# A minibinder against a Chryseobacterium DUF6705 protein

The target, a DUF6705 domain-containing protein from Chryseobacterium, possibly a single domain of it: MKTFLTSIATLLTISIHAQKVLPLHSNEARVYDGTYYKDLDNELTPYIGTWKGSWGDKTIYLELRKIKEPLTSKSGKTTYTDRIFGERKIVTSNGSVIVDRITNFSQTDPEFFGPFTSWKDKKTKLLEFHPKDMCTAYVILDINFLNTEKTKLSLSSKSDLLSLGSPTAFDESKCSKVKDLTQGTNSAILNFPREIVLVKQ

The 80-residue starting binder: MFFRFRDDLDKTERMEYLIFELRYMIRQLSKNGSLSKEEIKEFKEAFAKLMKLYEEVRDDPDFDFSEFERFMERIEFFLF

The two are predicted to dock like this:
């Protein structure tokens, strides 16, 4: 009886130590295979939901979700981190749908990804925006709550300039949009405003 | 060309874009299992520029580099 219970307790202890869970902002330097950097303080929760705003005659919906993102090293080791993934839907005033990535929300390759803390001012949060129809072009957005209830947020770009993940993004043989990238403004090219206020639905 | 827009940004914006570029390449490594020779070259160049900028501003008390420093401490895990 005691030997059996001791063996069960030992097996349970081993199972409990199978995955390391750390806070999202852990300062621990060593990274272990299987580690989960989890949002234990629920700082990501206020972002979750469907957000709605206007841009000219268009309505923009942004759906934000908390996703446990896996990242796999070159040697095949994996860590997990809680992130916000986002997808958009844009509708014109007459009801035409220009883009809808919300219906088939990507769990692995979203257009919006973050948040990250700006090192510049200790509290500004950043979101990567990777429009899927613009090759590897992207923009970095400031994401800020505008009220204490966290029912309004703003997205804004600090610059009109696109950041590009690769020099080959402007190779016409690899990106059919290359002429659009060189001829227009970021808002026209991205079909997304430089600044927008969104209200939680 | 658009590839040179990062060099005319202020120092803080350049660091933020370099960090995002390195994160993008780590995500590509995670999906594909490897980086191309061109991607490895771009990674090394972005990393070198980022470290040079960081050394110039690391002691400025107005900045919080904790998230950057955690990223730098963990980057080797993904590369090996």
């Amino acid at each position: 009886m005691k030997t059996f219970l001791t063996s069960i307790a030992t097996l349970l202890t081993i199972s409990i130590h199978a995955q390391k869970v750390l806070p999202l902002h852990s300062n621990e330097a060593r990274v272990y295979d299987g580690t989960y950097y989890k949002d234990l303080d629920n700082e990501l929760t206020p972002y979750i939901g469907t957000w709605k705003g206007s841009w000219g005659d268009k309505t923009i919906y942004l759906e934000l979700r908390k996703i446990k993102e896996p990242l796999t090293s070159k040697s095949g080791k994996t860590t997990y981190t809680d992130r916000i993934f986002g997808e958009r839907k844009i509708v014109t005033s007459n009801g035409s749908v220009i883009v809808d990535r919300i219906t088939n929300f990507s769990q692995t390759d979203p257009e919006f990804f973050g948040p990250f803390t700006s090192w510049k001012d200790k509290k500004t949060k950043l979101l990567e925006f990777h429009p899927k129809d613009m090759c590897t072009a992207y923009v970095i957005l400031d994401i800020n709550f505008l009220n204490t209830e966290k029912t309004k947020l703003s997205l804004s770009s600090k610059s009109d300039l696109l950041s590009l993940g690769s020099p080959t993004a402007f190779d016409e043989s690899k990106c059919s949009k290359v002429k659009d990238l060189t001829q227009g403004t970021n808002s026209a090219i991205l079909n997304f405003p430089r600044e927008i206020v969104l209200v939680k639905q | 060309m658009f590839f040179r827009f990062r060099d005319d940004l202020d120092k803080t914006e350049r660091m933020e874009y370099l960090i995002f570029e390195l994160r993008y390449m780590i995500r590509q490594l995670s999906k594909n299992g490897s980086l191309s020779k061109e991607e490895i070259k771009e990674f090394k160049e972005a990393f070198a520029k980022l470290m040079k900028l960081y050394e110039e501003v690391r002691d400025d008390p107005d900045f919080d580099f904790s998230e950057f420093e955690r990223f730098m401490e963990r980057i080797e895990f993904f590369l090996f």

In the starting design, binder helix 1 lay across the target's F116, L126, E128 and I140, and helix 3 reached target V31 and the strands carrying L71 and T79. The target's W119 loop met both helices. Every structure here was computed, and every binding outcome was inferred from those models without measurement.

Below, "position" always refers to the binder, and residues written like W119 belong to the target.

## The central strands and the rim at A29

The first mutant swapped F to L at position 20, where the helix 1 ring had packed against F116, L126, E128 and I140. Computed binding went up. The leucine kept E128 and I140 and reached H130 and Y138, while the arginine at position 23 gained a salt bridge to E128. A smaller hydrophobic side chain may have let the helix settle better against the strands. This became the running best.

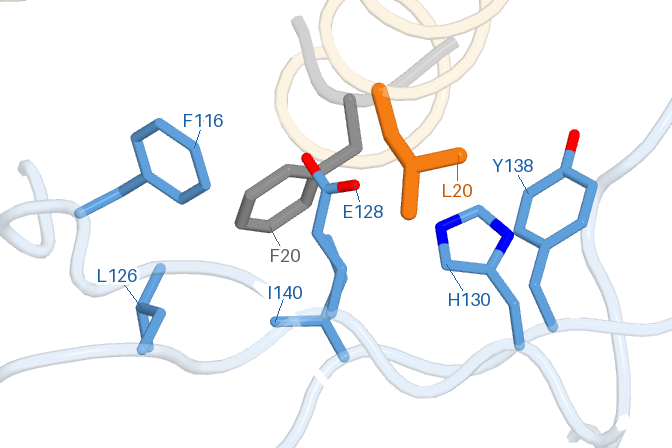
F to L at position 20, with the old side chain gray, the new one orange, and target residues including F116, E128 and I140 blue. Here and below, any dashes link polar atoms that lie close in one sampled model; the text counts only contacts that most of the models share.

Next came E to D at position 73, a helix 3 glutamate that only grazed A29. The swap was predicted to be neutral and was not kept. Aspartate grazed A29 too, suggesting that side-chain length mattered little at this rim.

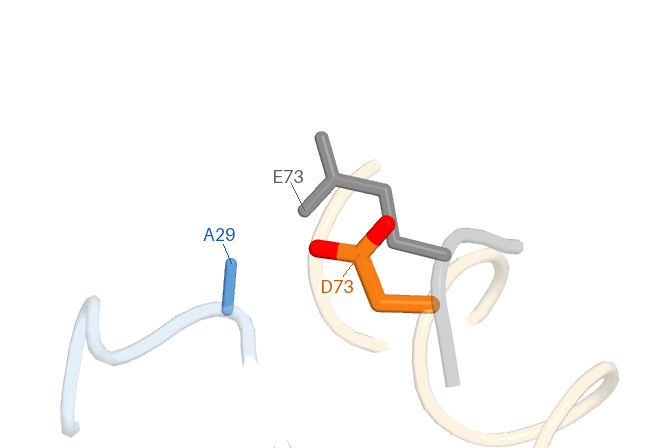
E to D at position 73, beside target A29.

## Around T72, W119 and V31

One mutant combined D to Y at position 10, S to L at 30 and E to H at 42. The aspartate had paired with K120, the serine had touched L71 and T72 and hydrogen-bonded to the T72 backbone, and the glutamate had no steady partner. Computed binding fell sharply. The pose shifted, the tyrosine found no partner, the histidine bonded to the G165 backbone, and the leucine lay on T72 and S73 without the hydrogen bond. Losing either original polar contact could have contributed.

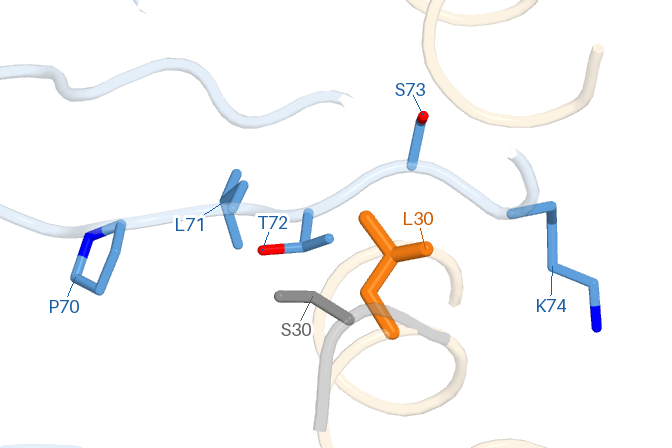
S to L at position 30, with target L71, T72 and S73.

Another swapped R to L at position 6, R to E at 27 and F to Y at 77. Position 6 had touched L161, position 27 had met F113 and paired with E128, and position 77 had rested among V31, S73, K77 and T79. The set was predicted to be strongly deleterious, and no reliable pose emerged. Reversing the charge next to acidic E128 was one plausible cause.

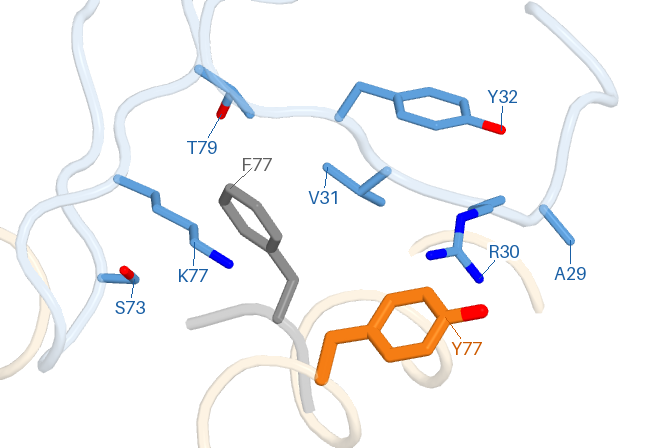
F to Y at position 77, laid onto the earlier pose near target V31, K77 and T79.

The swaps F to M at position 3, M to E at 15, E to N at 16 and F to M at 65 came together. Position 3 had contacted S163 and F170; the others had all touched W119, with position 16 also meeting L126. They were expected to hurt badly, and the binder could not be placed with confidence. Disturbing so much of the tryptophan's surroundings may have removed an anchor.

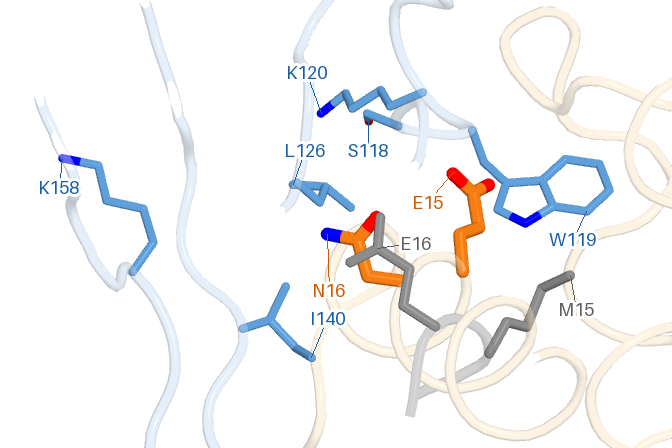
E to N at position 16 and M to E at 15, near target S118, W119 and L126.

The next mutant carried F to L at position 5, E to D at 16, S to R at 30 and F to M at 77. The old residues had lain against L161, W119 and L126, L71 and T72, and the V31 patch, respectively. Computed binding dropped steeply, leaving no dependable pose. Arginine may have been too bulky for the serine's place, though any of the swaps could have been responsible.

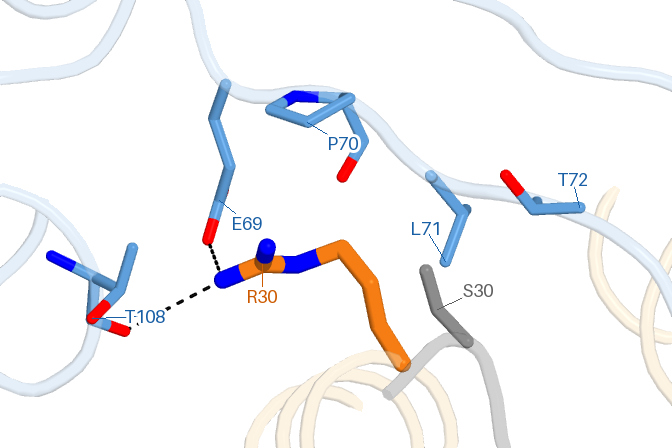
S to R at position 30, beside target L71 and T72.

An all-aromatic set followed: M to F at position 15, R to Y at 23, R to F at 74 and F to Y at 77. Besides the W119 and V31 contacts at 15 and 77, position 23 had met F116 and E128, while 74 had touched V31 and Y37 and bonded to the S26 and E28 backbones. The mutant was predicted to be deleterious. Position 15 stayed on W119 and 77 gained hydrogen bonds to D33 and the T78 backbone, but 23 lost contact and 74 moved to L71. The new bonds apparently did not offset the lost ones.

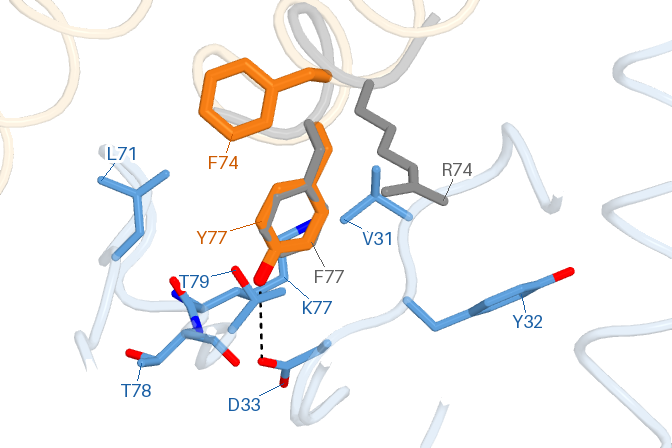
F to Y at position 77 and R to F at 74, with target V31, D33, L71 and T78.

Rings were added or enlarged with L to W at position 29, F to W at 65 and F to Y at 77, which had touched K74, W119 and the V31 patch, respectively. Computed binding went down. The tryptophans kept those partners, but the tyrosine retained only V31 and K77. The pose shifted and the salt bridges to E128 broke, perhaps because the extra bulk displaced the helices.

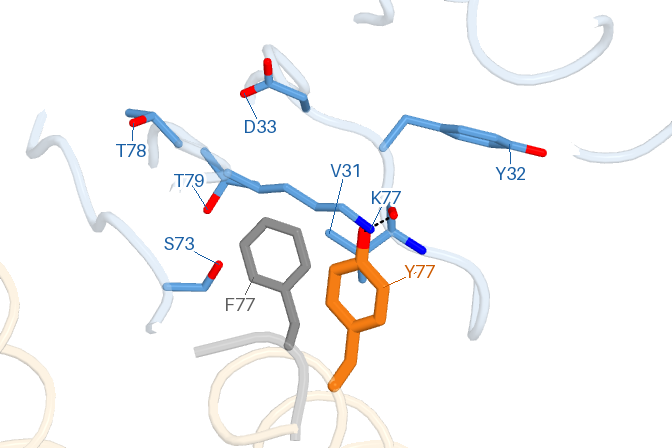
F to Y at position 77, near target V31 and K77.

Another mutant joined F to L at position 5, E to L at 16 and F to Y at 77, residues that had contacted L161, W119 and L126, and the V31 patch, respectively. It was expected to hurt considerably. Position 5 lost L161 and the arginine at 27 traded E128 for E69, yet positions 16 and 77 kept most of their packing. These modest changes did not explain so large a drop.

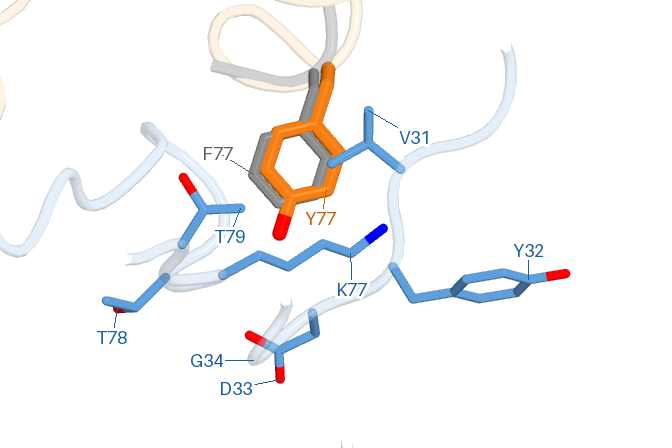
F to Y at position 77, among target V31, K77 and T79.

## The patch at I140

A single swap, Y to F at position 17, removed the hydroxyl from a residue that had packed on Y138, V139 and I140 and hydrogen-bonded to the I140 backbone. Computed binding decreased. The phenylalanine touched I140 and S159 in a shifted pose lacking the E128 salt bridges. The hydroxyl may have helped hold this particular arrangement.

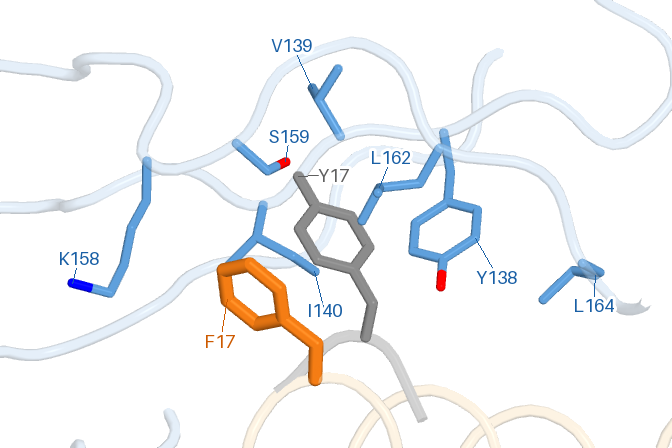
Y to F at position 17, with target Y138, I140 and S159.

The same tyrosine was then swapped Y to E at position 17. This was predicted to be deleterious. Glutamate made hydrogen bonds with Y138 and S163 but gave up the packing, suggesting that a charged side chain suited this greasy patch poorly.

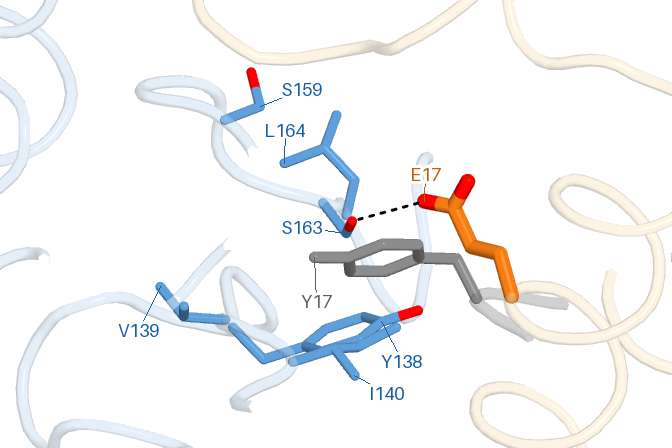
Y to E at position 17, near target Y138, I140 and S163.

## The flanks of helices 1 and 3

The next combination was M to F at position 15, R to E at 23 and E to A at 73. The methionine had touched W119, the arginine had met F116 and paired with E128, and the glutamate had brushed A29. Computed binding rose, and all three swaps entered the running best. Phenylalanine stayed on W119, alanine skimmed A29 and V31, and position 23 lost steady contact, so its salt bridge was evidently dispensable. Position 16 gained contact with S118 and a bond to the W119 backbone. Ring-on-ring packing may have helped, although the same swap at 15 had appeared in an unfavorable mutant.

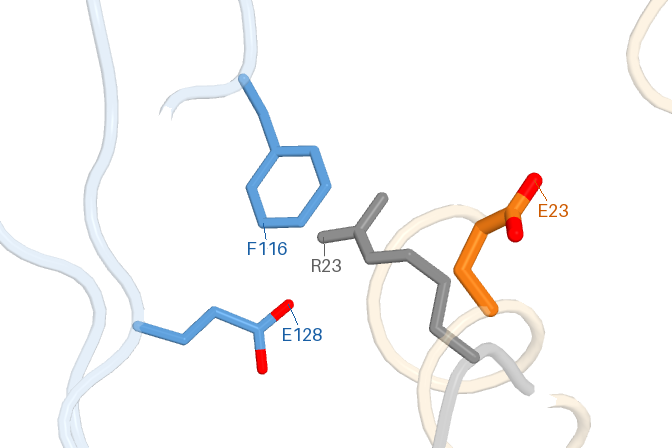
R to E at position 23, with target F116 and E128.

Then came T to L at position 12, L to Q at 29, K to L at 31 and L to M at 79. The threonine had touched K120, both leucines had skimmed K74, and the lysine had paired with D109. The set was expected to help and became the running best. Glutamine packed on K74, methionine still only brushed it, position 31 touched D109 without a salt bridge, and position 12 lost contact. The contacts offered no clear reason for the gain.

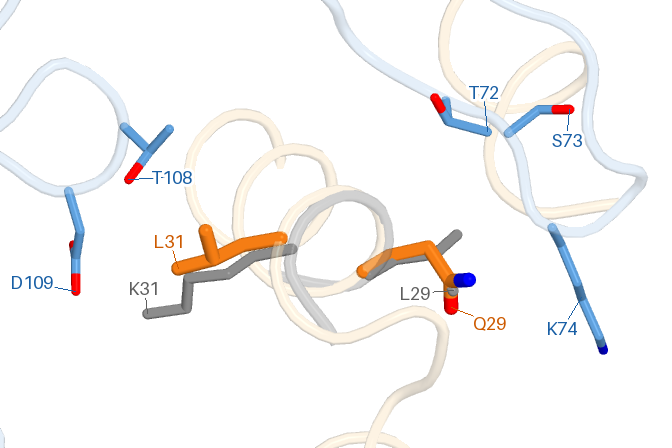
K to L at position 31 and L to Q at 29, near target D109 and K74.

A further mutant carried L to M at position 9, Y to L at 17 and E to D at 38. Only the tyrosine had steady partners, by then I140, S159 and L162. Computed binding held level, and the swaps were not kept. Leucine touched L162, aspartate paired with K174, and methionine remained unengaged. With the tyrosine's I140 hydrogen bond already absent, a hydrophobic substitute may have sufficed, or the new salt bridge may have compensated.

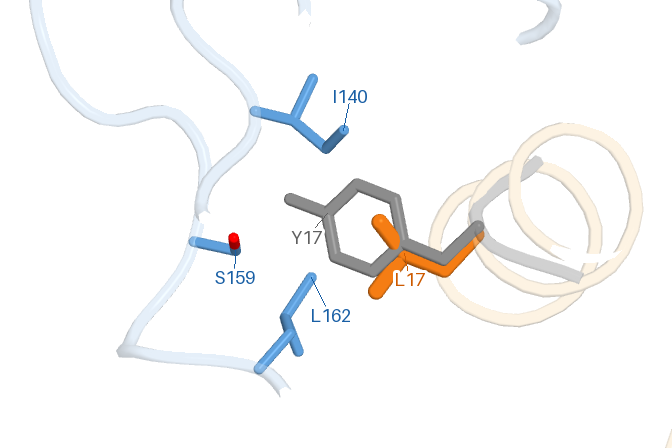
Y to L at position 17, with target I140, S159 and L162.

The swaps R to N at position 4, V to L at 57 and R to K at 70 altered a bond to the S163 backbone, a residue without steady contact, and packing on N27 and E28, respectively. They were predicted to be neutral and were set aside. Asparagine lost the bond and position 57 stayed unengaged, while lysine bonded to the S26 backbone and touched E28 and A29, possibly an even trade.

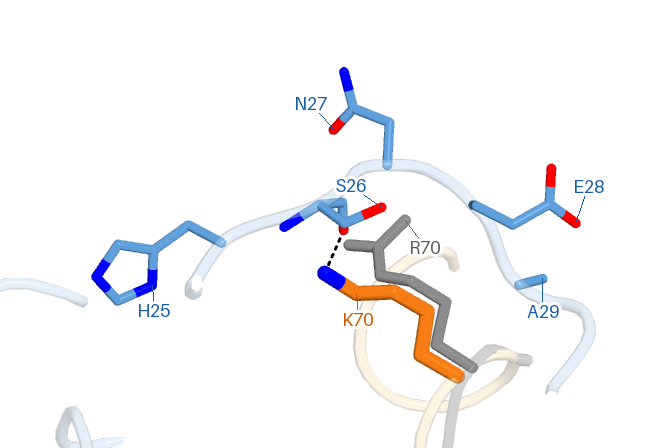
R to K at position 70, beside target S26, E28 and A29.

Smaller side chains came with F to I at position 63, F to A at 68 and R to N at 74. Both rings had packed on W119, and the arginine had sat near the like-charged R83. Computed binding declined. Isoleucine kept W119 and asparagine bonded to the A29 and V31 backbones, but alanine made no steady contact. Thinner packing around W119 may have outweighed any relief from repulsion.

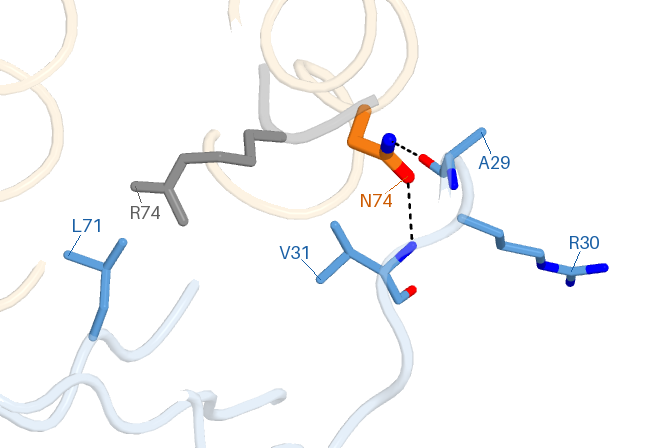
R to N at position 74, near target A29 and V31.

Another mutant swapped F to V at position 15, E to A at 16, L to V at 20 and F to Q at 77. These had covered W119, the S118 loop and L126, F116 and I140, and the patch around V31 and Y32, respectively. The combination was predicted to be severely deleterious, with no trustworthy pose. Trimming several central contacts at once probably left too little to seat the binder.

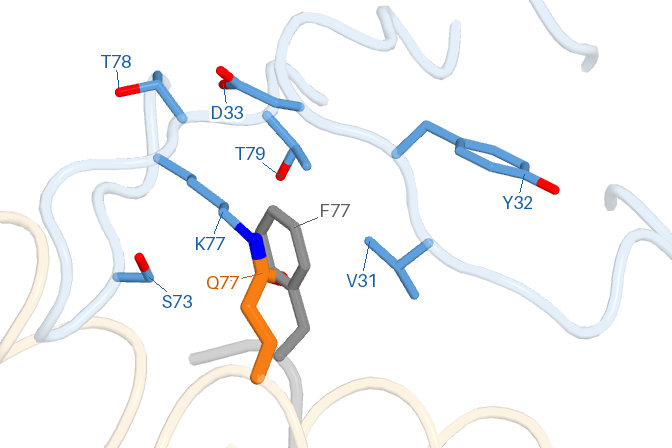
F to Q at position 77, laid onto the earlier pose among target V31, Y32 and T79.

## What the target wants

The best design had L at positions 12, 20 and 31, F at 15, E at 23, Q at 29, A at 73 and M at 79. Its computed binding was far above the start's, with a confidently modelled interface.

Its sequence: MFFRFRDDLDKLERFEYLILELEYMIRQQSLNGSLSKEEIKEFKEAFAKLMKLYEEVRDDPDFDFSEFERFMARIEFFMF

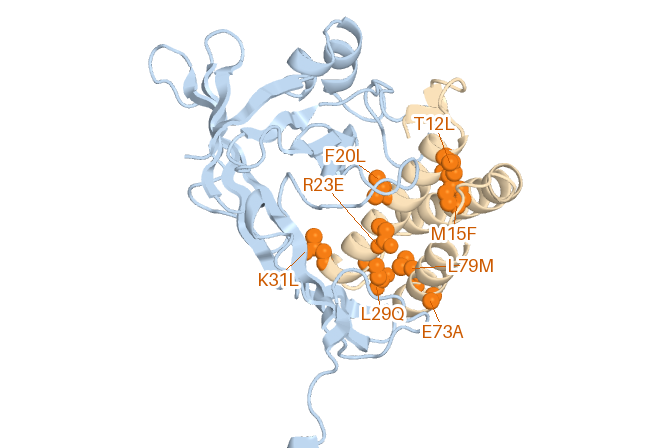
The final complex, with the target pale blue, the binder pale orange and side chains that differ from the start as orange spheres.

The predictions favored hydrophobic cover for W119, supplied by phenylalanines at positions 15, 63 and 68, and leucine at 20 against F116 and I140. That leucine was the only gain traced to a single swap. Position 17 did well as tyrosine and tolerated leucine in a later combination, whereas phenylalanine and glutamate each lowered computed binding.

They also favored glutamate at 16 to hydrogen-bond with the S118 loop, a small serine at 30 against the T72 backbone, and phenylalanine at 77 on the V31 patch. Every mutant altering these was predicted to bind worse, though none was changed alone. Position 73 was permissive, and salt bridges from 23 and 31 were unnecessary. The models argued against stripping packing from W119, adding bulk at 30, or shrinking several central side chains together.